# Shaping an antibody against a HicB-like antitoxin

The surface this antibody covers combines strands bearing tryptophan and methionine, a neighbouring helix, and loops dotted with acidic side chains. It belongs to a HicB-like antitoxin domain-containing protein from Chloroflexota.

Target sequence: MRRIIIHRSDPDEEVPYWVECPSLGIASMGESIDDAIRMIREAIALHIEDLIAHGEPVPPPDSASIPAEQSLVVDA

Starting antibody Fv: VH: QVQLVQSGAEVKKPGASVKVSCKAFGYTSPHVLFHWVRQAPGQGLEWVGWIFPYDGKTRYAQKFQGRVTMTRDTSISTAYMELSRLRSDDTAVYYCARRNLLGRFGRESWGQGTMVTVSS VL: DIQMTQSPSSVSASVGDRVTIACQASQYINDYFNWYQQRPGKAPQLLIYKATTLESGVPSRFSGSGSGTDFTLTINSLQPEDFATYYCQQNNVLTSTFGGGTKLEIK

Structure prediction before any mutation:
């Protein structure tokens, strides 16, 4: 389980949401909250594939005890 | 280990257009951002805009709005920046830079730069 | 846009000196802040990301500090190869902005 944090973009940004996955240090963006979640799930999967392909360690998933104010947990 | 290779130097006259390419080698996920940054001789770094290759969305600095167009061809892992109605003060080195949307952590790969000279 | 105010615009120092370069953001950016080094005729190269973390291969004489709005790059025991221009960058939002640069001259 990996935590994600969804942010509203600044009003003058063309993309209304951006989202990060802190455990992997990656981000994505979306037109809606649902789109941002879909986008970051795909980014997580591709990033993990890349780490494995290059023999790099995959950072461990998040602990359930970490407070998650305005954050979500995704199974990836 | 992404390498970015840009197209060669260009010499243009005022009023013309230029299109610079930036080809990525290595990790080519569509969940990245390409930024374009320019540097006039003896001057600092100036952000031009970004493109999100996944869907082609762009954002341009106000200074360039209406004159710059950024595109990509995901089949050849290449981003493009086109600047129209060139003026002598558009003379600069144009860099592309690629961010894995890890921009919150600042890890970017930079191309070698493309010199664009605008002279009469 | 987030404005990045960098000072000084240039500094002259001797080999072995300690040099500090400051950068101030116009709004709170946490630690989403980088330092770049640009040698003449080269593309900018990342020195420090996330305000304090050295990029791989960067000598330990470089250090970064700060968070929020005020950031500092420190070079301890200046070496001849440190002659370059240094830029700060915020990446708190997708629209990235740079400081005006600090030209470091040795001698």
């Amino acid at each position: 389980m990996r935590r994600i944090i969804i942010h509203r973009s600044d009003p003058d940004e063309e993309v209304p949401y951006w989202v990060e996955c802190p455990s992997l240090g990656i981000a994505s963006m979306g037109e809606s909250i649902d789109d941002a979640i879909r986008m970051i799930r795909e980014a997580i999967a591709l990033h993990i594939e890349d780490l494995i392909a290059h023999g790099e360690p995959v950072p461990p998933p998040d602990s359930a005890s970490i407070p998650a104010e305005q954050s979500l947990v995704v199974d990836a | 280990q992404v390498q970015l290779v840009q197209s060669g130097a260009e010499v243009k006259k005022p009023g013309a257009s230029v299109k610079v390419s930036c080809k990525a080698f290595g990790y080519t996920s569509p969940h990245v951002l390409f930024h374009w940054v320019r540097q006039a001789p003896g001057q600092g770094l100036e952000w031009v805009g970004w493109i999100f290759p996944y869907d082609g969305k762009t954002r341009y600095a106000q200074k360039f709005q209406g004159r710059v167009t950024m595109t990509r061809d995901t089949s050849i892992s290449t981003a493009y920046m086109e600047l129209s109605r060139l003026r002598s003060d558009d003379t600069a080195v144009y860099y592309c830079a690629r961010r894995n949307l890890l921009g919150r952590f600042g890890r970017e790969s930079w191309g070698q730069g493309t010199m664009v000279t605008v002279s009469s | 846009d987030i404005q990045m105010t960098q000072s000084p615009s240039s500094v002259s120092a001797s080999v072995g000196d300690r040099v500090t370069i400051a950068c101030q953001a116009s709004q709170y950016i946490n630690d989403y802040f980088n330092w770049y080094q640009q040698r003449p005729g080269k593309a900018p190269q990342l020195l420090i990301y996330k305000a304090t973390t050295l990029e791989s291969g960067v000598p330990s004489r470089f250090s970064g500090s700060g968070s929020g709005t005020d950031f500092t790059l420190t070079i301890n025991s200046l070496q001849p190869e440190d002659f370059a221009t240094y830029y700060c960058q915020q990446n708190n939002v997708l629209t990235s902005t740079f400081g005006g640069g600090t030209k470091l001259e040795i001698k």

Residues are numbered sequentially along each chain, not by an antibody scheme. Every structure and binding outcome here is a computer prediction rather than a measurement. Each round makes a substitution in the running best, initially the starting Fv, and is judged against it.

## Round 1: heavy-chain His31

What does heavy-chain His31→Gln do in CDR-H1? The modelled interaction gets weaker. Histidine rests against target Met39, Glu42 and Ala43 and hydrogen-bonds to Glu42, whereas the glutamine variant has no reliable placement. Glutamine can also hydrogen-bond, so the ring's shape may be what matters.

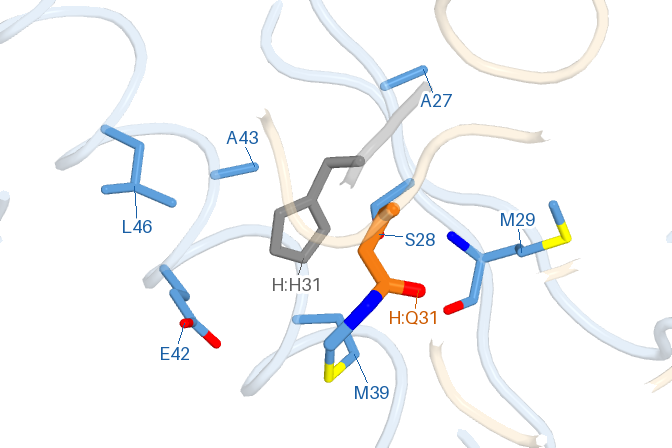
Heavy-chain His31→Gln, with the old side chain gray, the new one orange, and target residues including Met39, Glu42 and Ala43 blue. In every panel, a dashed line is a polar contact in that particular model; the text goes by what most predictions agree on, which may be fewer bonds.

## Round 2: heavy-chain Arg104

How does heavy-chain Arg104→Ser fare in CDR-H3? It is predicted to diminish binding. Arginine lies against target Trp18, and with serine the binding arrangement becomes uncertain. Serine is probably too short to reach that ring.

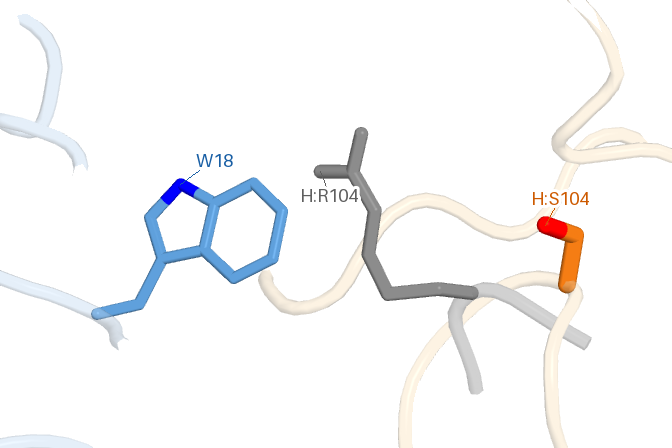
Heavy-chain Arg104→Ser beside target Trp18.

## Round 3: light-chain Leu94

And light-chain Leu94→Val, in CDR-L3? Predicted affinity decreases. Leucine only grazes target Glu13 and Met29, yet the valine variant cannot be placed with confidence. Such light contacts do not readily explain the loss.

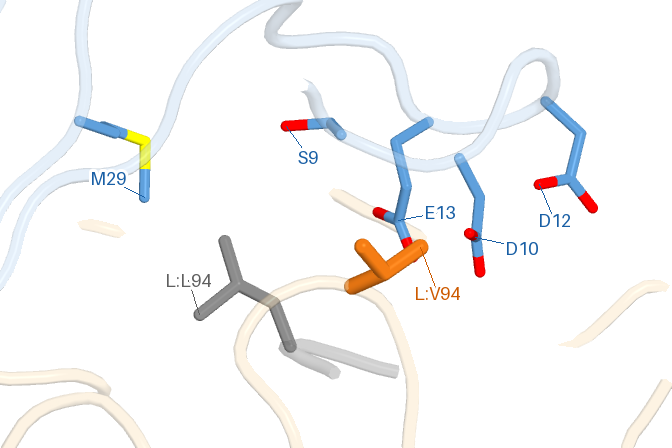
Light-chain Leu94→Val laid onto the earlier pose, near target Glu13 and Met29.

## Round 4: heavy-chain Lys57

What happens when heavy-chain Lys57→Glu reverses a charge in CDR-H2? The variant is expected to be a weaker binder. Lysine touches target Val15 and forms a salt bridge with target Glu31, while glutamate yields no dependable complex. Repulsion between the two acids is a likely cause.

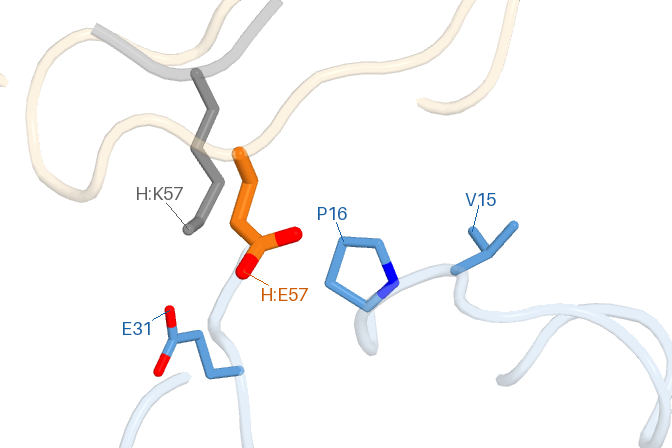
Heavy-chain Lys57→Glu with target Val15, Pro16 and Glu31.

## Round 5: heavy-chain Phe52

What comes of a larger ring in CDR-H2, through heavy-chain Phe52→Trp? It is predicted to be harmful. Phenylalanine nestles against target Met29 and Met39, whose sulfur-bearing side chains suit aromatic partners. Tryptophan leaves the docking uncertain, perhaps because it crowds them.

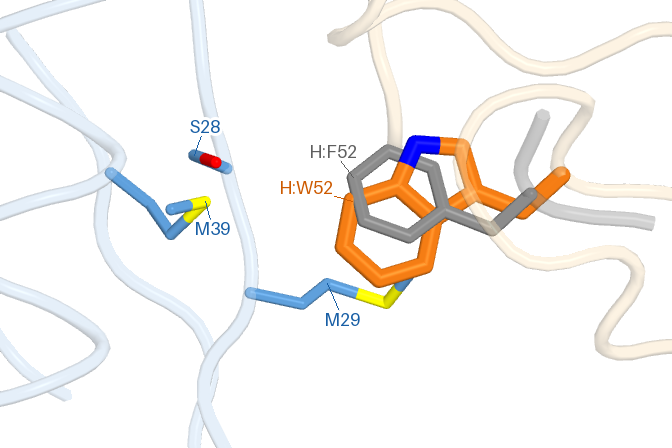
Heavy-chain Phe52→Trp with target Ser28, Met29 and Met39.

## Round 6: light-chain Tyr32

Where does light-chain Tyr32→Arg, in CDR-L1, take us? Predicted affinity is about unchanged, so tyrosine stays. It has no lasting contact here, whereas arginine forms salt bridges with target Asp10 and Glu13. The antibody shifts and gains other contacts, including heavy-chain Arg59 with target Glu14. The cost of stripping water from these charges may cancel their attraction.

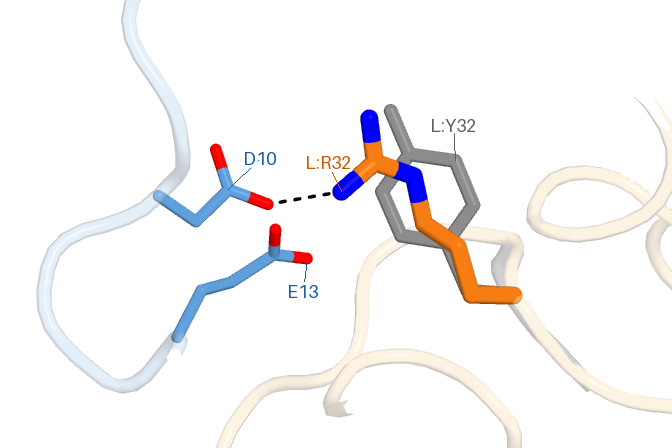
Light-chain Tyr32→Arg with target Asp10 and Glu13, the old binder laid onto the new pose.

## Round 7: heavy-chain Asn100

What would you expect from heavy-chain Asn100→Phe in CDR-H3? The modelled interaction weakens. Asparagine just brushes target Ala27, and phenylalanine gives no trustworthy pose. The ring might disturb the loop, though the contacts cannot tell us.

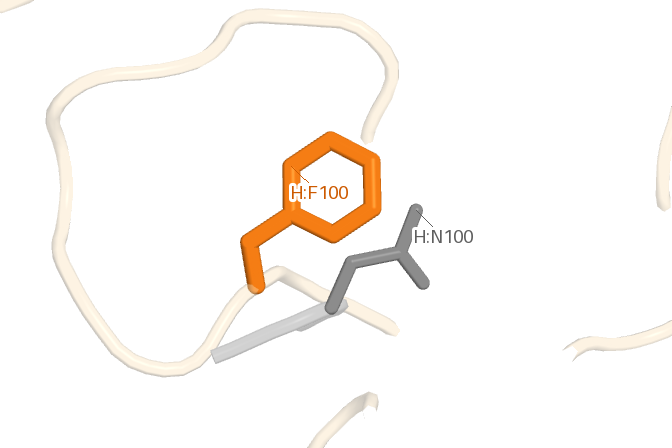
Heavy-chain Asn100→Phe laid onto the earlier pose, with no target residue close enough to draw.

## Round 8: heavy-chain Phe52

Back in CDR-H2, what about heavy-chain Phe52→Tyr? This is predicted to diminish binding. Phenylalanine's fit against target Met29 and Met39 gives way to an uncertain placement. Tyrosine and tryptophan both add size and a polar group, suggesting a snug, nonpolar site.

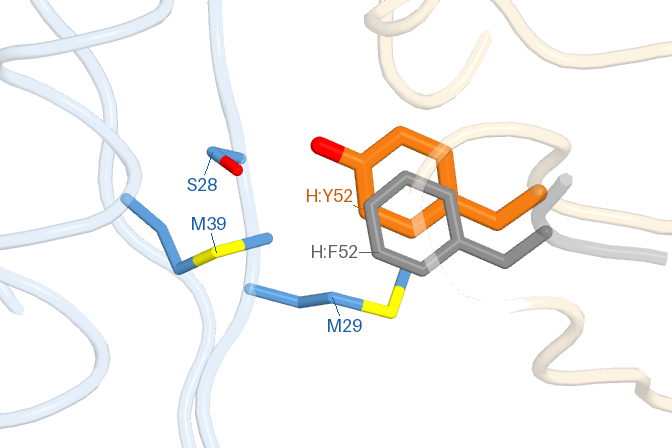
Heavy-chain Phe52→Tyr laid onto the earlier pose, beside target Ser28, Met29 and Met39.

## Round 9: heavy-chain Phe34

How does the antibody respond to heavy-chain Phe34→Asp in CDR-H1? Its predicted affinity decreases. Phenylalanine has no consistent target contact, yet the aspartate variant lacks a convincing bound position. The ring may support the antibody's core, where a charge would be costly.

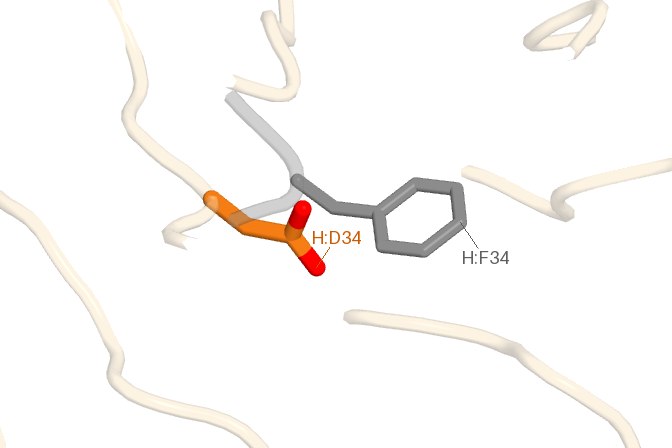
Heavy-chain Phe34→Asp, with no target residue near enough to show.

## Round 10: heavy-chain Gly106

What follows from heavy-chain Gly106→Ser in CDR-H3? It is predicted to boost binding, and this variant replaces the starting Fv as the running best. Neither residue steadily touches the target, so contacts offer no explanation. Serine is less flexible than glycine and may steady the loop.

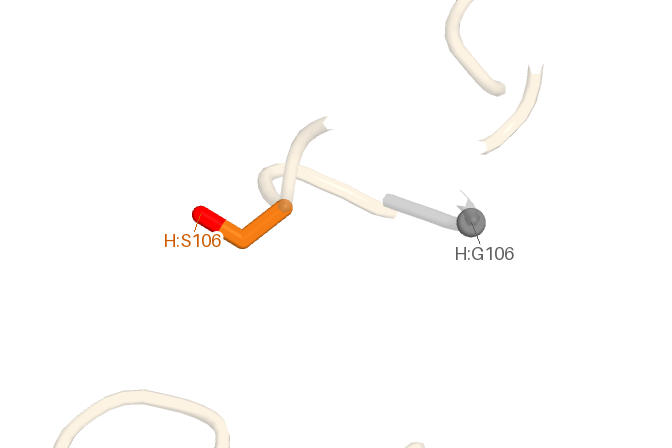
Heavy-chain Gly106→Ser, the old binder laid onto the new pose, with no target residue in range.

## Round 11: heavy-chain Trp50

What does heavy-chain Trp50→Phe change in CDR-H2? The modelled interaction gets much weaker. Tryptophan leans on target Trp18, while the phenylalanine variant finds no reliable seat. The smaller ring probably cannot supply the same broad packing surface.

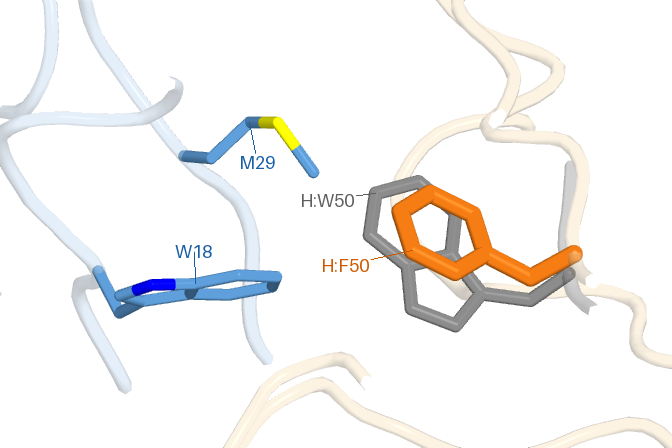
Heavy-chain Trp50→Phe laid onto the earlier pose, with target Trp18 and Met29.

## Round 12: heavy-chain Arg99

How about heavy-chain Arg99→Phe, at the base of CDR-H3? Predicted affinity increases greatly, and the substitution is carried forward. Neither side chain holds a target contact, but the antibody repositions. Heavy-chain Phe105 meets target Pro59, heavy-chain Arg107 forms a salt bridge with target Asp50, and light-chain Tyr32 reaches target Trp18.

In exchange, heavy-chain Asn100 loses a hydrogen bond to the backbone of target Gly25, and heavy-chain Leu101 leaves target Ser28 and Met29. The benefit appears indirect, perhaps arising from repacking beneath the loop.

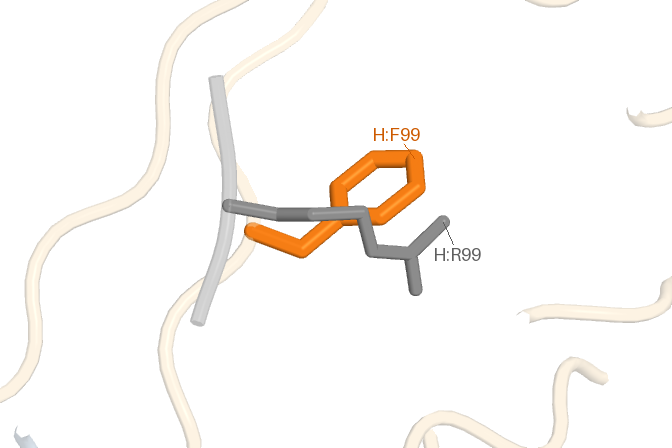
Heavy-chain Arg99→Phe, with no target residue close enough to draw.

## Round 13: heavy-chain His31

Returning to CDR-H1, what does heavy-chain His31→Tyr bring? It is predicted to be very harmful. Histidine now hydrogen-bonds to target Ser28 while sitting against target Met39, Glu42 and Ala43. Tyrosine, like glutamine, leaves the complex uncertain, suggesting that this niche prefers a compact polar ring.

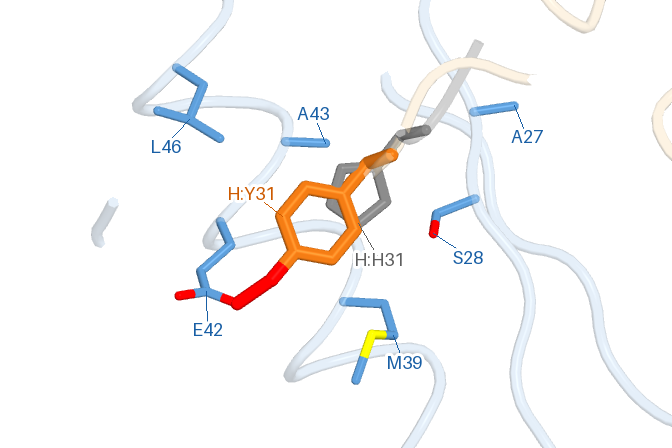
Heavy-chain His31→Tyr among target Ser28, Met39, Glu42 and Ala43.

## Round 14: heavy-chain Phe105

What is the effect of heavy-chain Phe105→Pro in CDR-H3? The variant is expected to be a much weaker binder. Phenylalanine presses against target Pro59, which the new proline hardly reaches. Heavy-chain His31 also loses its bond to target Ser28, and light-chain Leu94 parts from target Val15. Both the missing aromatic ring and a constrained backbone may contribute.

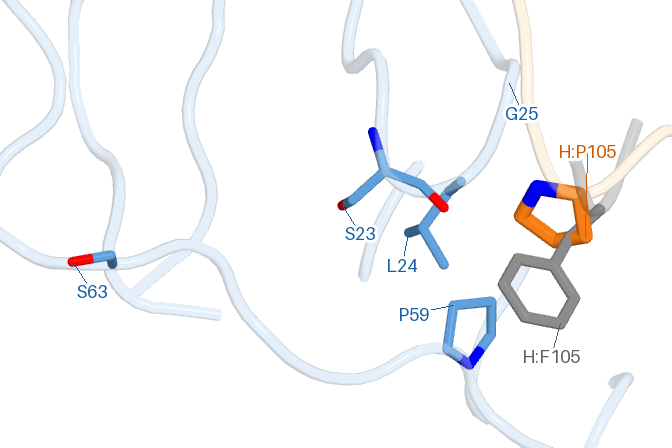
Heavy-chain Phe105→Pro near target Leu24, Gly25 and Pro59.

## Round 15: heavy-chain Ser106

And next door, heavy-chain Ser106→Leu? Predicted affinity decreases sharply. Serine skims target Gly25, whereas leucine grazes target His47. Heavy-chain Arg104 picks up Gly25, but light-chain Asn92 and Leu94 lose target Trp18 and Ser9, respectively. Since serine outperforms both glycine and leucine, a small polar side chain seems to fit.

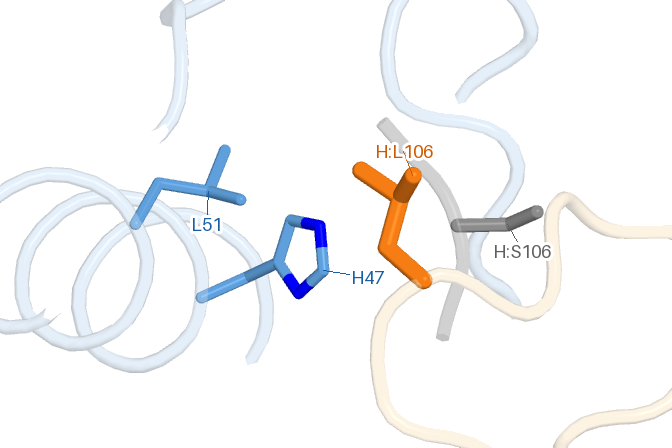
Heavy-chain Ser106→Leu with target His47 and Leu51, the old binder laid onto the new pose.

## Round 16: light-chain Val93

How does light-chain Val93→Met play out in CDR-L3? The modelled interaction gets stronger, giving a new running best. Valine touches target Trp18, and methionine keeps that contact while extending to target Ala27 and Ser28. Its longer, flexible side chain probably covers these strands better. Meanwhile, heavy-chain Lys57 moves from target Val15 to Met29.

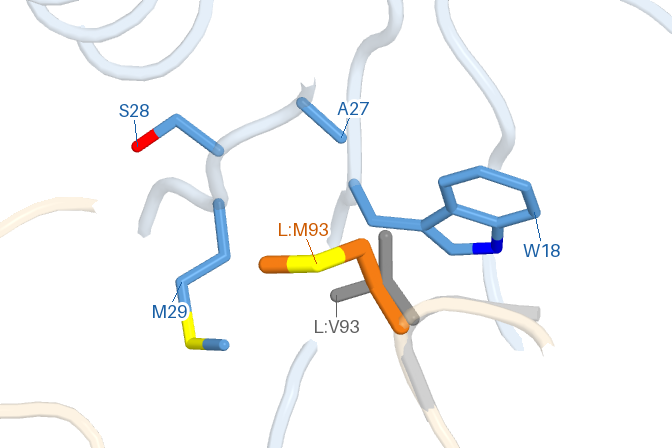
Light-chain Val93→Met with target Trp18, Ala27, Ser28 and Met29.

## Round 17: heavy-chain Asp55

What happens when heavy-chain Asp55→Asn removes a charge from CDR-H2? It is predicted to be harmless but brings no clear gain, and is not kept. Neither residue engages the target steadily, which may explain the tolerance. Heavy-chain Lys57 trades its contact with target Met29 for a hydrogen bond to the backbone of target Glu14.

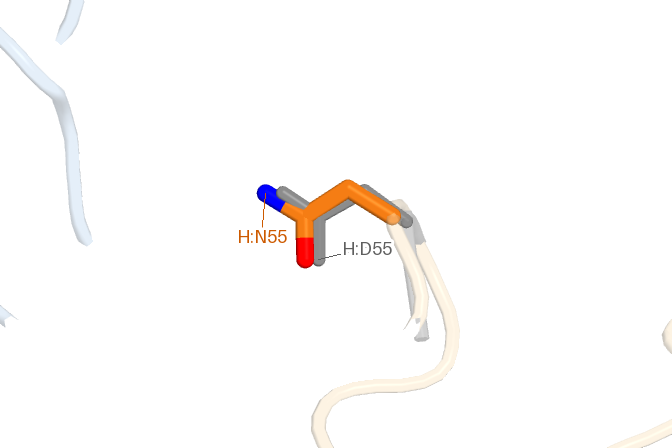
Heavy-chain Asp55→Asn, with no target residue near enough to show.

## Round 18: heavy-chain Phe99

What should we expect of heavy-chain Phe99→Glu in CDR-H3? It is predicted to diminish binding greatly. Neither residue has a stable target contact, but the pose moves, separating heavy-chain Pro30, Trp50 and Lys57 from target Leu46, Val15 and Met29, respectively. With arginine and glutamate both far behind phenylalanine, the position seems to prefer a hydrophobic ring to either charge.

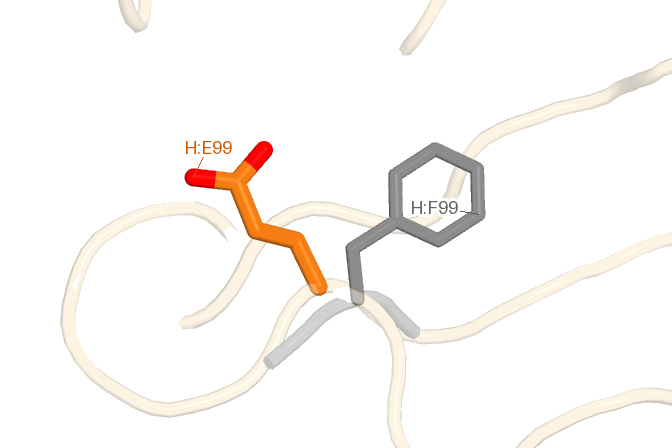
Heavy-chain Phe99→Glu, the old binder laid onto the new pose, with no target residue in range.

## What this target wants from a binder

The best design combines heavy-chain Arg99→Phe/Gly106→Ser with light-chain Val93→Met. It has a confidently modelled interface and is expected to be a much stronger binder than the starting Fv.

Final sequence: VH: QVQLVQSGAEVKKPGASVKVSCKAFGYTSPHVLFHWVRQAPGQGLEWVGWIFPYDGKTRYAQKFQGRVTMTRDTSISTAYMELSRLRSDDTAVYYCARFNLLGRFSRESWGQGTMVTVSS VL: DIQMTQSPSSVSASVGDRVTIACQASQYINDYFNWYQQRPGKAPQLLIYKATTLESGVPSRFSGSGSGTDFTLTINSLQPEDFATYYCQQNNMLTSTFGGGTKLEIK

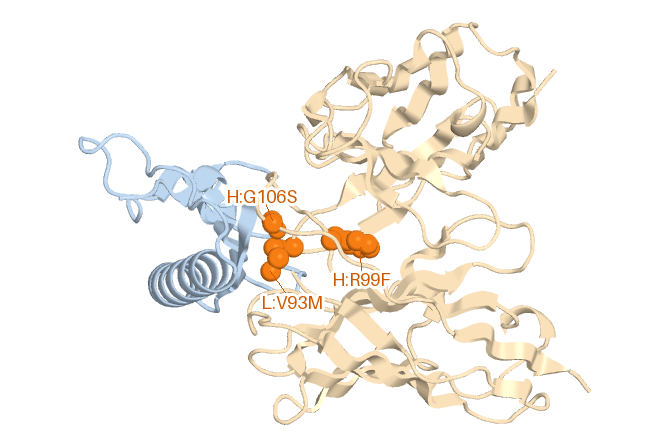
The final complex, with the target pale blue, the binder pale orange, and side chains that differ from the start as orange spheres.

The predictions favor closely fitted rings around target Met29 and Met39: histidine at heavy-chain 31, tryptophan at 50 and phenylalanine at 52. Target Trp18 is covered by light-chain Tyr32, Asn92, Met93 and Leu94, with the longer hydrophobic side chains preferred over valine at 93 and 94. Positive charges complete the interface, as heavy-chain Lys57, Arg59 and Arg107 pair with target Glu31, Glu13 and Glu56, respectively, although only the lysine is tested by substitution.

In heavy-chain CDR-H3, the predictions favor phenylalanine at 99, apparently as internal support, another at 105 against target Pro59, and a small serine at 106, which ends up hydrogen-bonded to the backbone of target Gly25. Across the heavy chain, they argue against swapping the fitted rings, placing acids at 34 or 57, leaving a charge at 99, adding bulk at 100 or 106, shortening Arg104, or putting proline at 105.